Designing a minibinder against a bulb-type lectin domain

The chemical problem at this site was how to cover a row of exposed nonpolar side chains, mostly on beta strands, while accommodating the charged groups and open backbone around them. Nonpolar groups gain from being shielded from water, but polar groups that lose their water need new partners. The target was a bulb-type lectin domain-containing protein from the fish group Percomorphaceae, and the binder was a helical miniprotein of 85 residues. Nothing here was measured, as both the structures and the binding outcomes came from computation.

Target sequence: MSKSFISTNQELRRGDSLVSNNGDCKAVFQDDGNFVLYMLIPVSKWIPVWASNTVGPNPYRLILQADTNLVIYDKTYNPVWASGNYDPKGGHQRMRLTLTDDAKLQVEDDAKPIWCNGCRL

Starting binder: NPYGYDFDELQKEVLKKIKKNLIKLINMDSSSKKRKRLVREKIRAVKKIYRVFKHLFEYGQISEKQFKAFENKYYIYLKQLKKLQ

Backbone model:
């Protein structure tokens, strides 16, 4: 799986990743349950630069939701982590979770960034 | 510790490799087409390394003191690489 984004209601599961278009960044939903953003340093070494901090047996799927929230769930759909953006009206059908070439992991609503992994919008 | 990374050790490793590459380039024939190509490649690589450390600093993963220590050595090595162009 070598794409740089997922869209509304799509998910990542353990072992899945996003890779930036230039190949210098990856965001990995790891088998240990953590979701970790890495940057490639040019000695073939991946450096972690952000994480959801969800190490454990329970985290199972990451979903980009139509209410604009990005949520990691366990197998029974109990949330274990969330980006915290939330539109109670829902219905946002043109969203992406995108990993950019400059190591931004961001939620875009109709191509406009609305959340980022600690970066400024 | 969500990813348990030692950034001080990373910095030491990276700076050591930059210095080693610089010494190798200095010892190559200065008129060589291969050397000129490698010098450009190493300048680009060193700049990519800088962007990673700047990202770590901007996102609060390393202190200003740690970043400035790296940045000072970065500019020294970049200047030395550019002299080989």
């Amino acid at each position: 799986m070598s794409k740089s984004f997922i869209s509304t209601n799509q998910e990542l599961r353990r072992g899945d990743s996003l890779v930036s278009n230039n190949g210098d960044c990856k965001a990995v939903f790891q088998d240990d349950g953590n979701f970790v953003l890495y940057m490639l340093i040019p000695v073939s070494k991946w450096i972690p630069v952000w994480a959801s901090n969800t190490v454990g047996p329970n985290p199972y799927r990451l979903i980009l939701q139509a209410d604009t929230n990005l949520v990691i769930y366990d197998k029974t759909y109990n949330p274990v982590w969330a980006s915290g953006n939330y539109d109670p009206k829902g219905g946002h059908q043109r969203m992406r979770l995108t990993l950019t070439d400059d190591a931004k992991l961001q939620v875009e609503d109709d191509a406009k960034p609305i959340w980022c992994n600690g970066c400024r919008l | 510790n969500p990813y348990g990374y030692d950034f001080d050790e990373l910095q030491k490793e990276v700076l050591k490799k930059i210095k080693k590459n610089l010494i190798k380039l200095i010892n190559m024939d200065s008129s060589s087409k291969k050397r000129k190509r490698l010098v450009r490649e190493k300048i680009r690589a060193v700049k990519k390394i800088y962007r990673v450390f700047k990202h770590l600093f901007e996102y609060g993963q390393i202190s200003e003191k740690q970043f400035k220590a790296f940045e000072n050595k970065y500019y020294i090595y970049l200047k030395q690489l550019k002299k080989l162009q």

In the starting model, the binder's N-terminal loop laid Tyr3 and Tyr5 along the target strand from Ile47 to Ala51. Its first helix met target Ile41, Val43, Lys45 and Ile47, while its second ran past target Pro42, Met39 and Val49 to Gly118 and Cys119. In each round, a script made one or more replacements in the parent sequence, meaning the best design up to that point.

1. With Y3L, E13A and F53D together, the design was expected to be a weaker binder. In the binder's loop, Leu3 touched target Val49 and Trp50, where tyrosine had covered Pro48, Trp50 and Ala51. Ala13 could not keep the first helix's salt bridge to target Lys45, and Asp53 in the second helix gave up phenylalanine's faint contact with target Ile41. Any of these losses could have contributed.

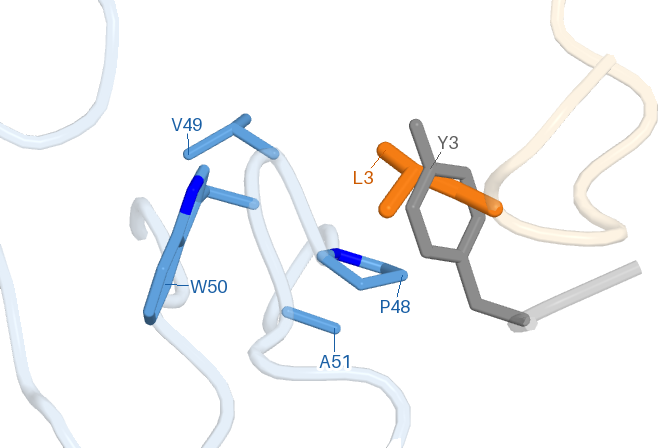
Y3L near target Pro48, Val49, Trp50 and Ala51, with the old binder laid onto the new pose and, as in all close-ups, the old side chain gray, the new one orange and target residues blue. These views use one predicted model apiece and draw its polar contacts as dashes; the discussion ignores those that don't recur across predictions.

2. K17I, in the first helix, left the modelled interaction about as strong as before. Isoleucine rested against target Val43 just as lysine had, suggesting that a stretch of hydrocarbon was enough there. Binder His55 lost its hydrogen bond to the backbone of target Ala103 at no evident cost, but with no gain either, the parent sequence stayed.

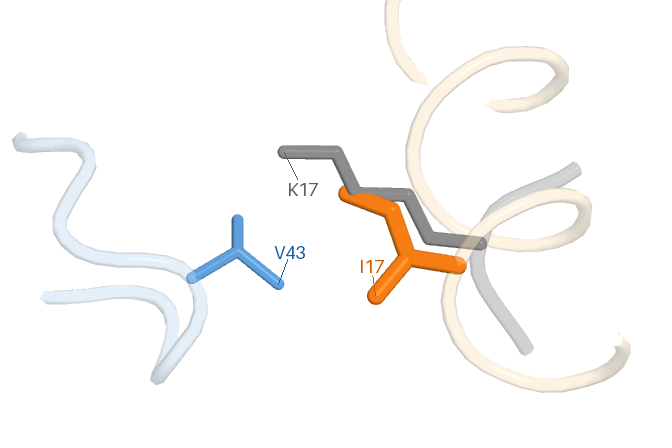
K17I beside target Val43.

3. The combination Y5E, E13N and L56M was predicted to be harmful. Binder Tyr5 had lain across target Ile47 and Pro48, a nonpolar surface poorly suited to a carboxylate, and Glu5 found no steady contact. Asn13 lost the salt bridge to target Lys45, while binder position 56 switched from target Val49 to Ile47. The separate effects could not be untangled.

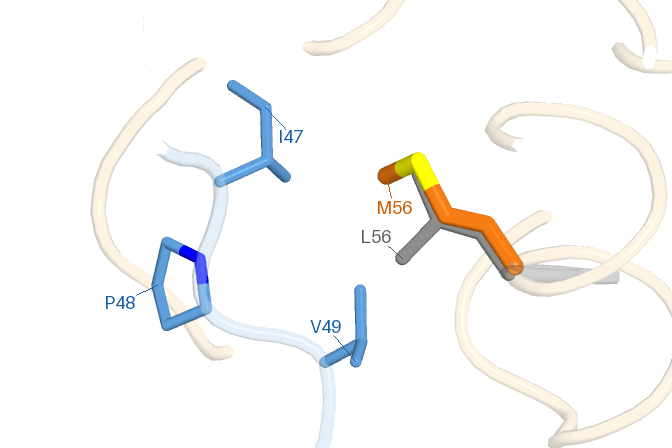
L56M with target Ile47, Pro48 and Val49.

4. A45E, in the second helix, was predicted to be harmless, though no improvement. Both alanine and glutamate sat against target Pro42. The position was presumably open enough for the new charge to stay in water.

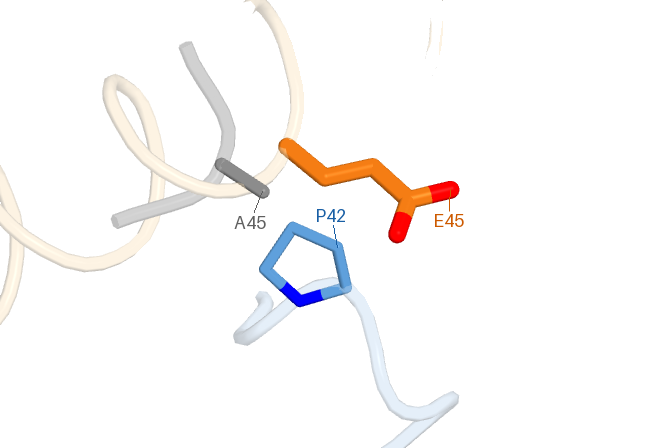
A45E next to target Pro42.

5. Shortening a first-helix side chain with L10V made little difference to predicted binding. Leucine had reached target Ile41, Lys45 and Ile47, whereas valine reached only Ile47. Binder Phe7 also settled against that isoleucine, perhaps making up the difference.

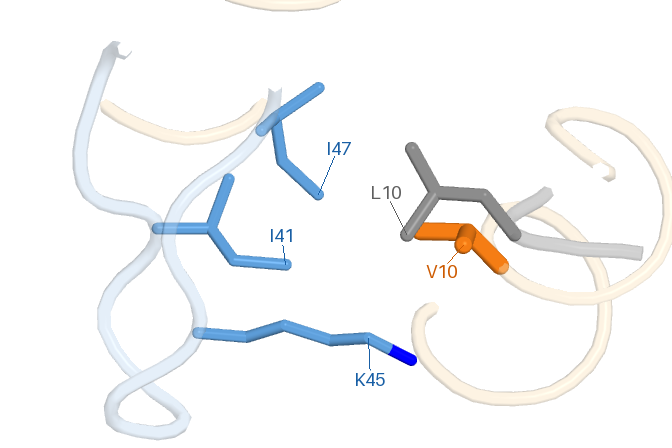
L10V with target Ile41, Lys45 and Ile47.

6. N1S was expected to give a stronger binder, and it became the parent sequence. Neither residue at the tip of the binder's loop touched the target steadily. Elsewhere, binder Gln61 gained a hydrogen bond to the backbone of target Val49, and binder His55 lost its bond to target Ala103. Any benefit seemed indirect, and the contacts did not establish its cause.

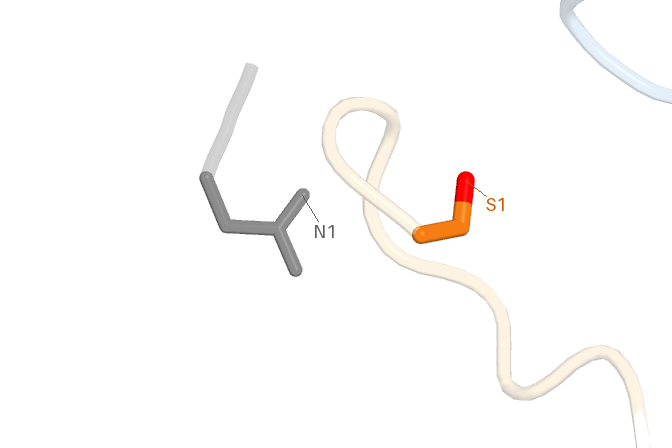
N1S, with the old binder laid onto the new pose and no target residue near enough to draw.

7. The modelled interaction got weaker with F53L. In the parent sequence, this second-helix phenylalanine leaned on target Ile41, which leucine did not reach. Binder Val14 also moved from target Ile41 to Val43, and binder Lys48 came off target Pro42. The ring may have helped set how the helices presented their neighboring side chains.

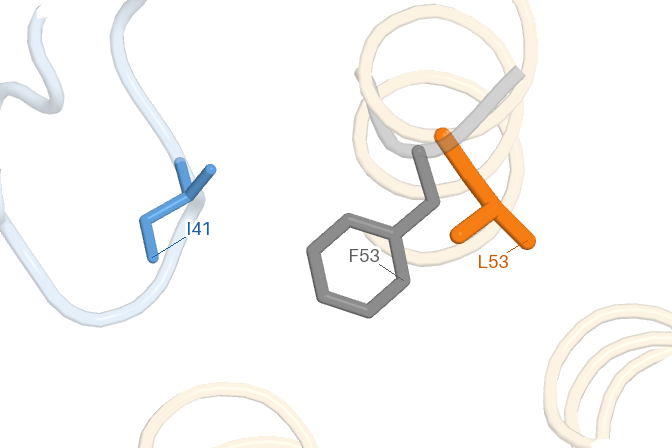
F53L near target Ile41.

8. Y5E, A45M and Y59W together were expected to make a weaker binder. Glu5 lost tyrosine's contact with target Pro48, while Met45 stayed on target Pro42. In the second helix, Trp59 traded target Gly118 and Cys119 for Leu37, Val49, Trp50 and Asn117. Meanwhile, binder Tyr3 slipped off target Val49 and Trp50, and binder Gln61 lost its backbone hydrogen bond. The larger ring may have crowded these neighbors, but it was not tested alone.

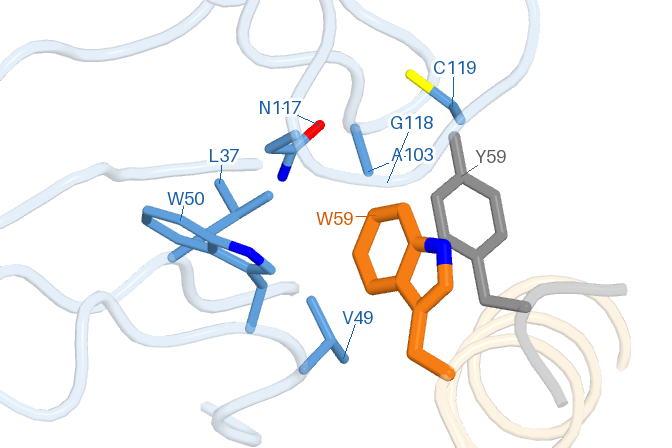
Y59W among target Leu37, Val49, Trp50, Ala103, Asn117, Gly118 and Cys119.

9. A45L was predicted to be harmful. Leucine touched target Pro42 as alanine had, and the contacts offered no explanation. Since glutamate had been tolerated here, size alone seemed an unlikely cause.

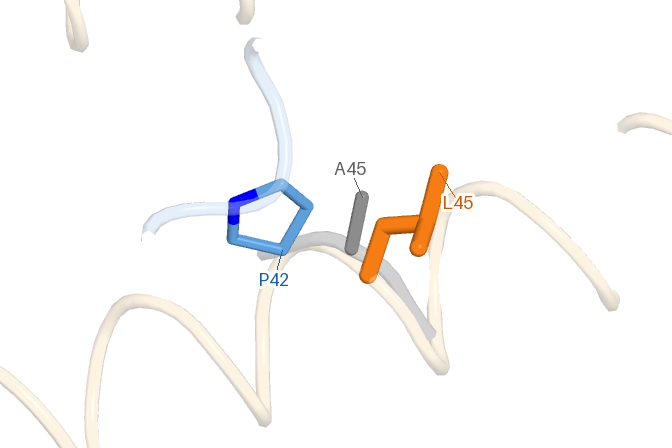
A45L against target Pro42.

10. With Y3N, predicted binding held roughly level, and the parent sequence was kept. Tyrosine had covered target Pro48 through Ala51. Asparagine instead hydrogen-bonded to target Asn34 and Tyr38 and touched Val36 and Pro48, while binder Pro2 took over much of the vacated strand. Binder Leu10, Val14 and Phe53 all left target Ile41, so gains and losses may have cancelled.

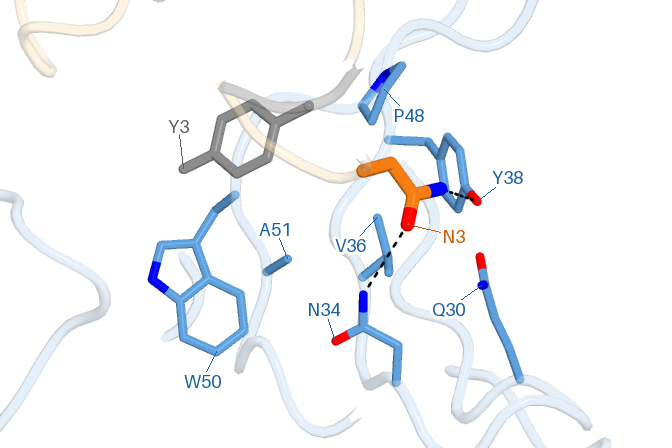
Y3N with target Gln30, Asn34, Val36, Tyr38, Pro48, Trp50 and Ala51.

11. R51H, in the second helix, had no clear effect on the modelled interaction. Arginine had formed a salt bridge with target Asp24, whereas histidine only grazed target Asp102. The bridge appeared dispensable, as ion pairs exposed to water often are.

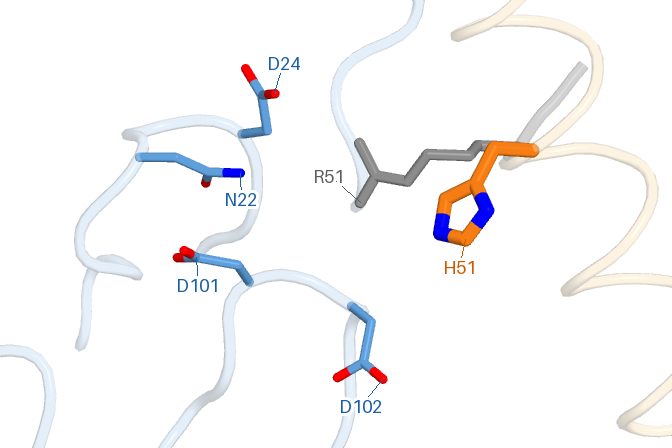
R51H near target Asn22, Asp24, Asp101 and Asp102.

12. The set E13S, R51Q and V52M was predicted to be very harmful. In the parent sequence, binder Glu13 and Arg51 paired with target Lys45 and Asp24, and binder Val52 nestled against target Met39 and Ile41. The variant could not be placed on the target with confidence, so its contacts were unknown. Losing both ion pairs while lengthening a central side chain may have been too much at once.

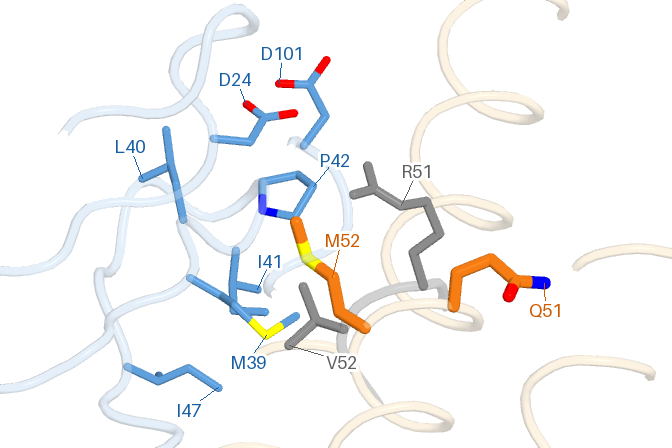
V52M and R51Q in an uncertain pose near target Asp24, Met39, Ile41, Pro42 and Ile47.

13. Y3W, E13I and K17V produced what was expected to be a much weaker binder. Trp3 covered the same target stretch as tyrosine, Pro48 to Ala51, and Val17 stayed on target Val43. Ile13, however, lost the salt bridge to target Lys45, binder Leu10 left target Ile41, and binder Gln61 lost its bond to target Val49. Every design lacking Glu13 had fared worse, though always with other replacements present.

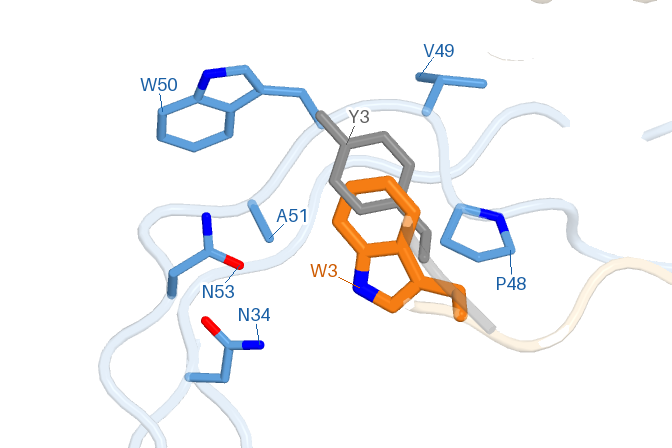
Y3W along target Pro48, Val49, Trp50 and Ala51.

14. R51Y weakened the modelled interaction. Tyrosine exchanged the salt bridge to target Asp24 for contact with target Met39 and Asp102. Histidine had lost that bridge harmlessly, so the bulkier ring may instead have disturbed the fit. In keeping with that, binder Leu10 and Val14 left target Ile41, and binder Gln61 lost its backbone bond.

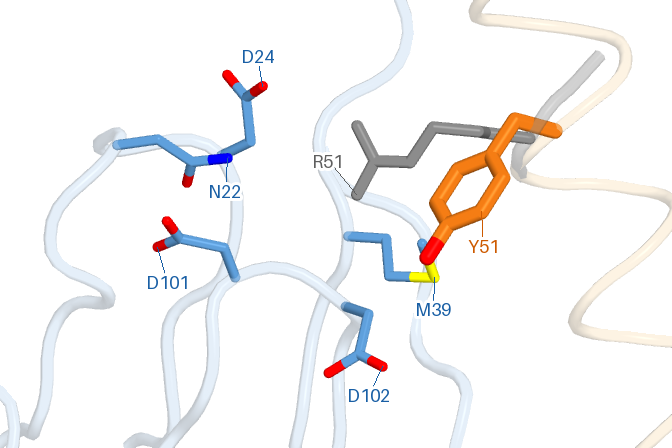
R51Y with target Asp24, Met39 and Asp102.

15. Y3N, F7Y and I49T together were predicted to be helpful, and all were carried forward. Asn3 only brushed target Asn34 and Asn53, while binder Pro2 again covered the strand that tyrosine had left. In the first helix, Phe7 had made no steady contact, but Tyr7, with its added hydroxyl, hydrogen-bonded to the backbone of target Pro48. In the second, Thr49 lightly touched target Ile41 and Pro42, where isoleucine had rested on Pro42. Y3N alone had been neutral, so the gain probably needed one or both of the others.

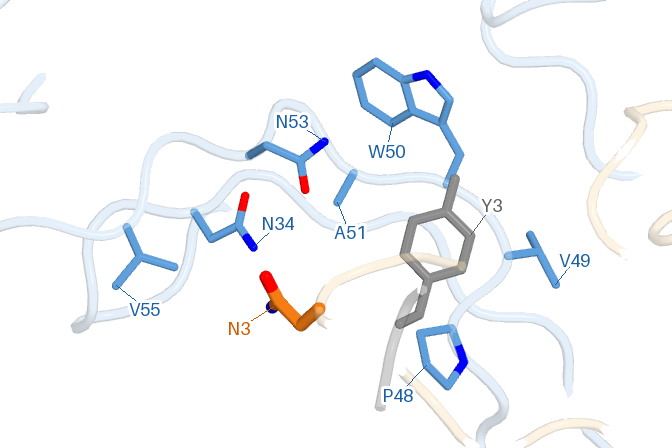
Y3N near target Asn34, Pro48, Val49, Trp50, Ala51 and Asn53.

16. The modelled interaction got stronger with H55K, which joined the parent sequence. This second-helix position kept its contacts with target Met39 and Ala103, let go of Val49, and moved its backbone hydrogen bond from Ala103 to Asp102. Lysine's flexible hydrocarbon stem and charged tip plausibly suited a nonpolar patch bordering an acidic loop. Binder Tyr59 also gained contact with target Val49, and binder Asn3 bonded to target Tyr38.

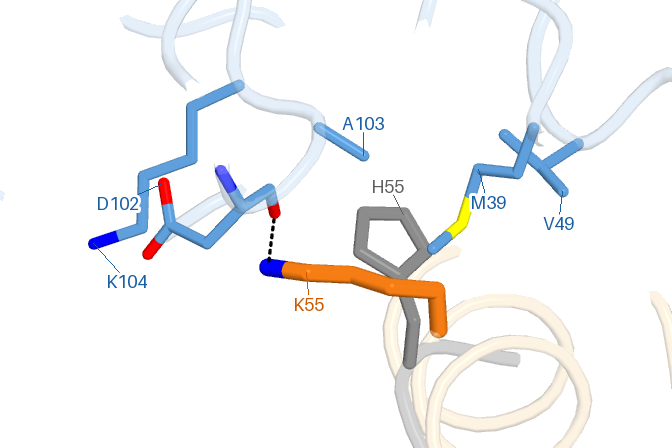
H55K with target Met39, Val49, Asp102, Ala103 and Lys104.

17. Y59I was expected to yield a weaker binder. Tyrosine had spanned target Val49, Trp50 and Asn117 through Cys119, hydrogen-bonding to Asn117 and the backbone of Ala103. Isoleucine kept only Val49. Its shorter reach and lack of a hydroxyl were the likely reasons.

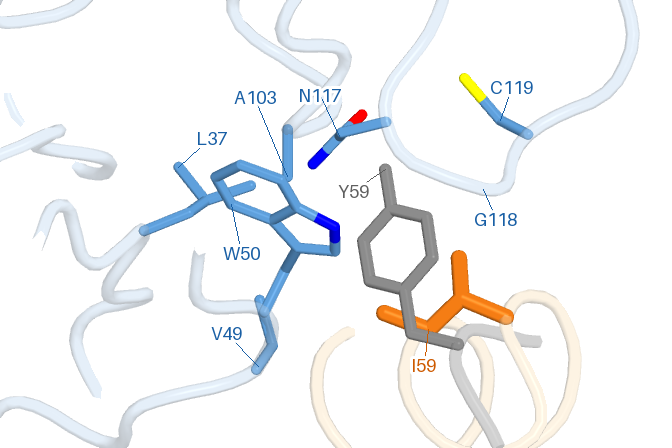
Y59I among target Val49, Trp50, Ala103, Asn117, Gly118 and Cys119.

18. K55R proved neutral in the predictions, so lysine stayed. Arginine preserved the contacts with target Met39 and Ala103 and the bond to the backbone of Asp102. It added a salt bridge to Asp102 but also brought its positive charge close to target Lys104, and attraction and repulsion may have balanced.

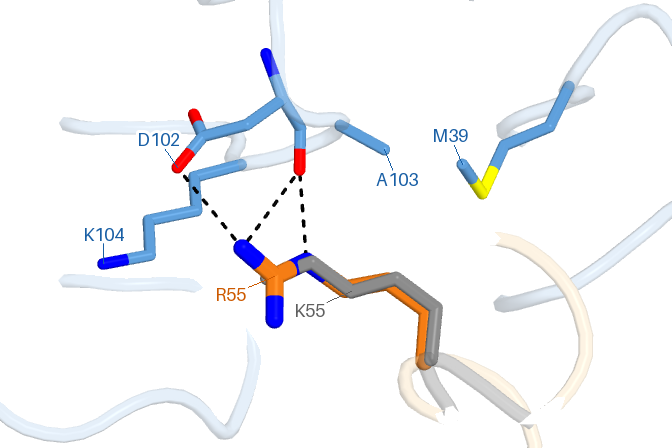
K55R with target Met39, Asp102, Ala103 and Lys104.

19. Y7R made the modelled interaction far weaker. Arginine still hydrogen-bonded to the backbone of target Pro48, but binder Gln61 lost both its hydrogen bond and its packing against target Val49. The Pro48 bond alone was evidently not enough, and a neutral ring probably suited this nonpolar strand better than a flexible, charged side chain.

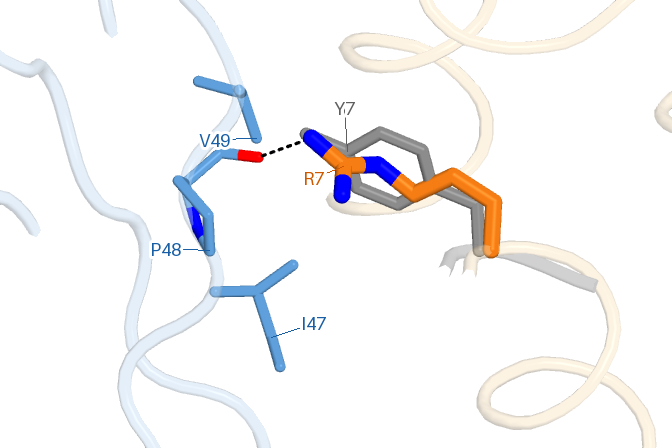
Y7R beside target Ile47, Pro48 and Val49.

The best design was the one from round 16, carrying N1S, Y3N, F7Y, I49T and H55K. It had a confidently modelled interface and was expected to be a much stronger binder than the starting design.

Final binder: SPNGYDYDELQKEVLKKIKKNLIKLINMDSSSKKRKRLVREKIRAVKKTYRVFKKLFEYGQISEKQFKAFENKYYIYLKQLKKLQ

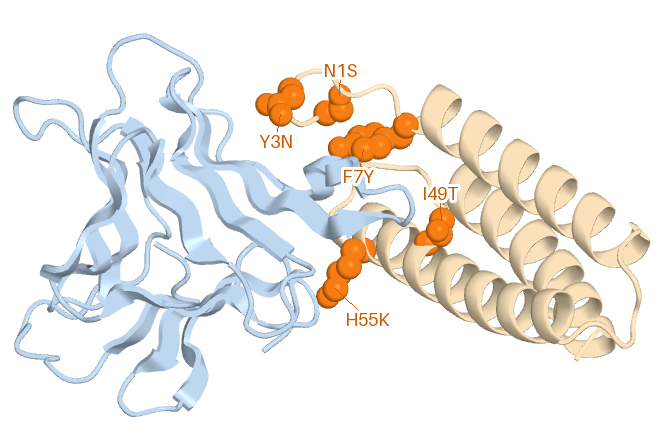
The final complex, with the target pale blue, the binder pale orange and the side chains that differ from the start shown as orange spheres.

Overall, the predictions favored nonpolar cover for the target strand from Ile47 to Ala51, together with hydrogen bonds to its backbone. Binder Pro2, Tyr5, Leu10, Val52 and Leu56 supplied the cover, while Tyr7 and Gln61 supplied the bonds, and binder Asn3 reached across to target Gln30 and Tyr38. Tyrosine at binder position 59 combined broad packing with polar contacts around target Asn117. At binder position 55, a long, positive side chain, either lysine or arginine, suited target Met39 and the Asp102 loop.

The predictions also favored serine at the binder's N-terminus and keeping binder Phe53, for less clear reasons, and they tolerated binder Val10, Ile17, Glu45 and His51 individually. The clearest things to avoid in the binder were arginine at position 7, leucine at 45 or 53, tyrosine at 51 and isoleucine at 59. Keeping binder Tyr5, Glu13 and Val52 also looked prudent, although that evidence came only from combined replacements.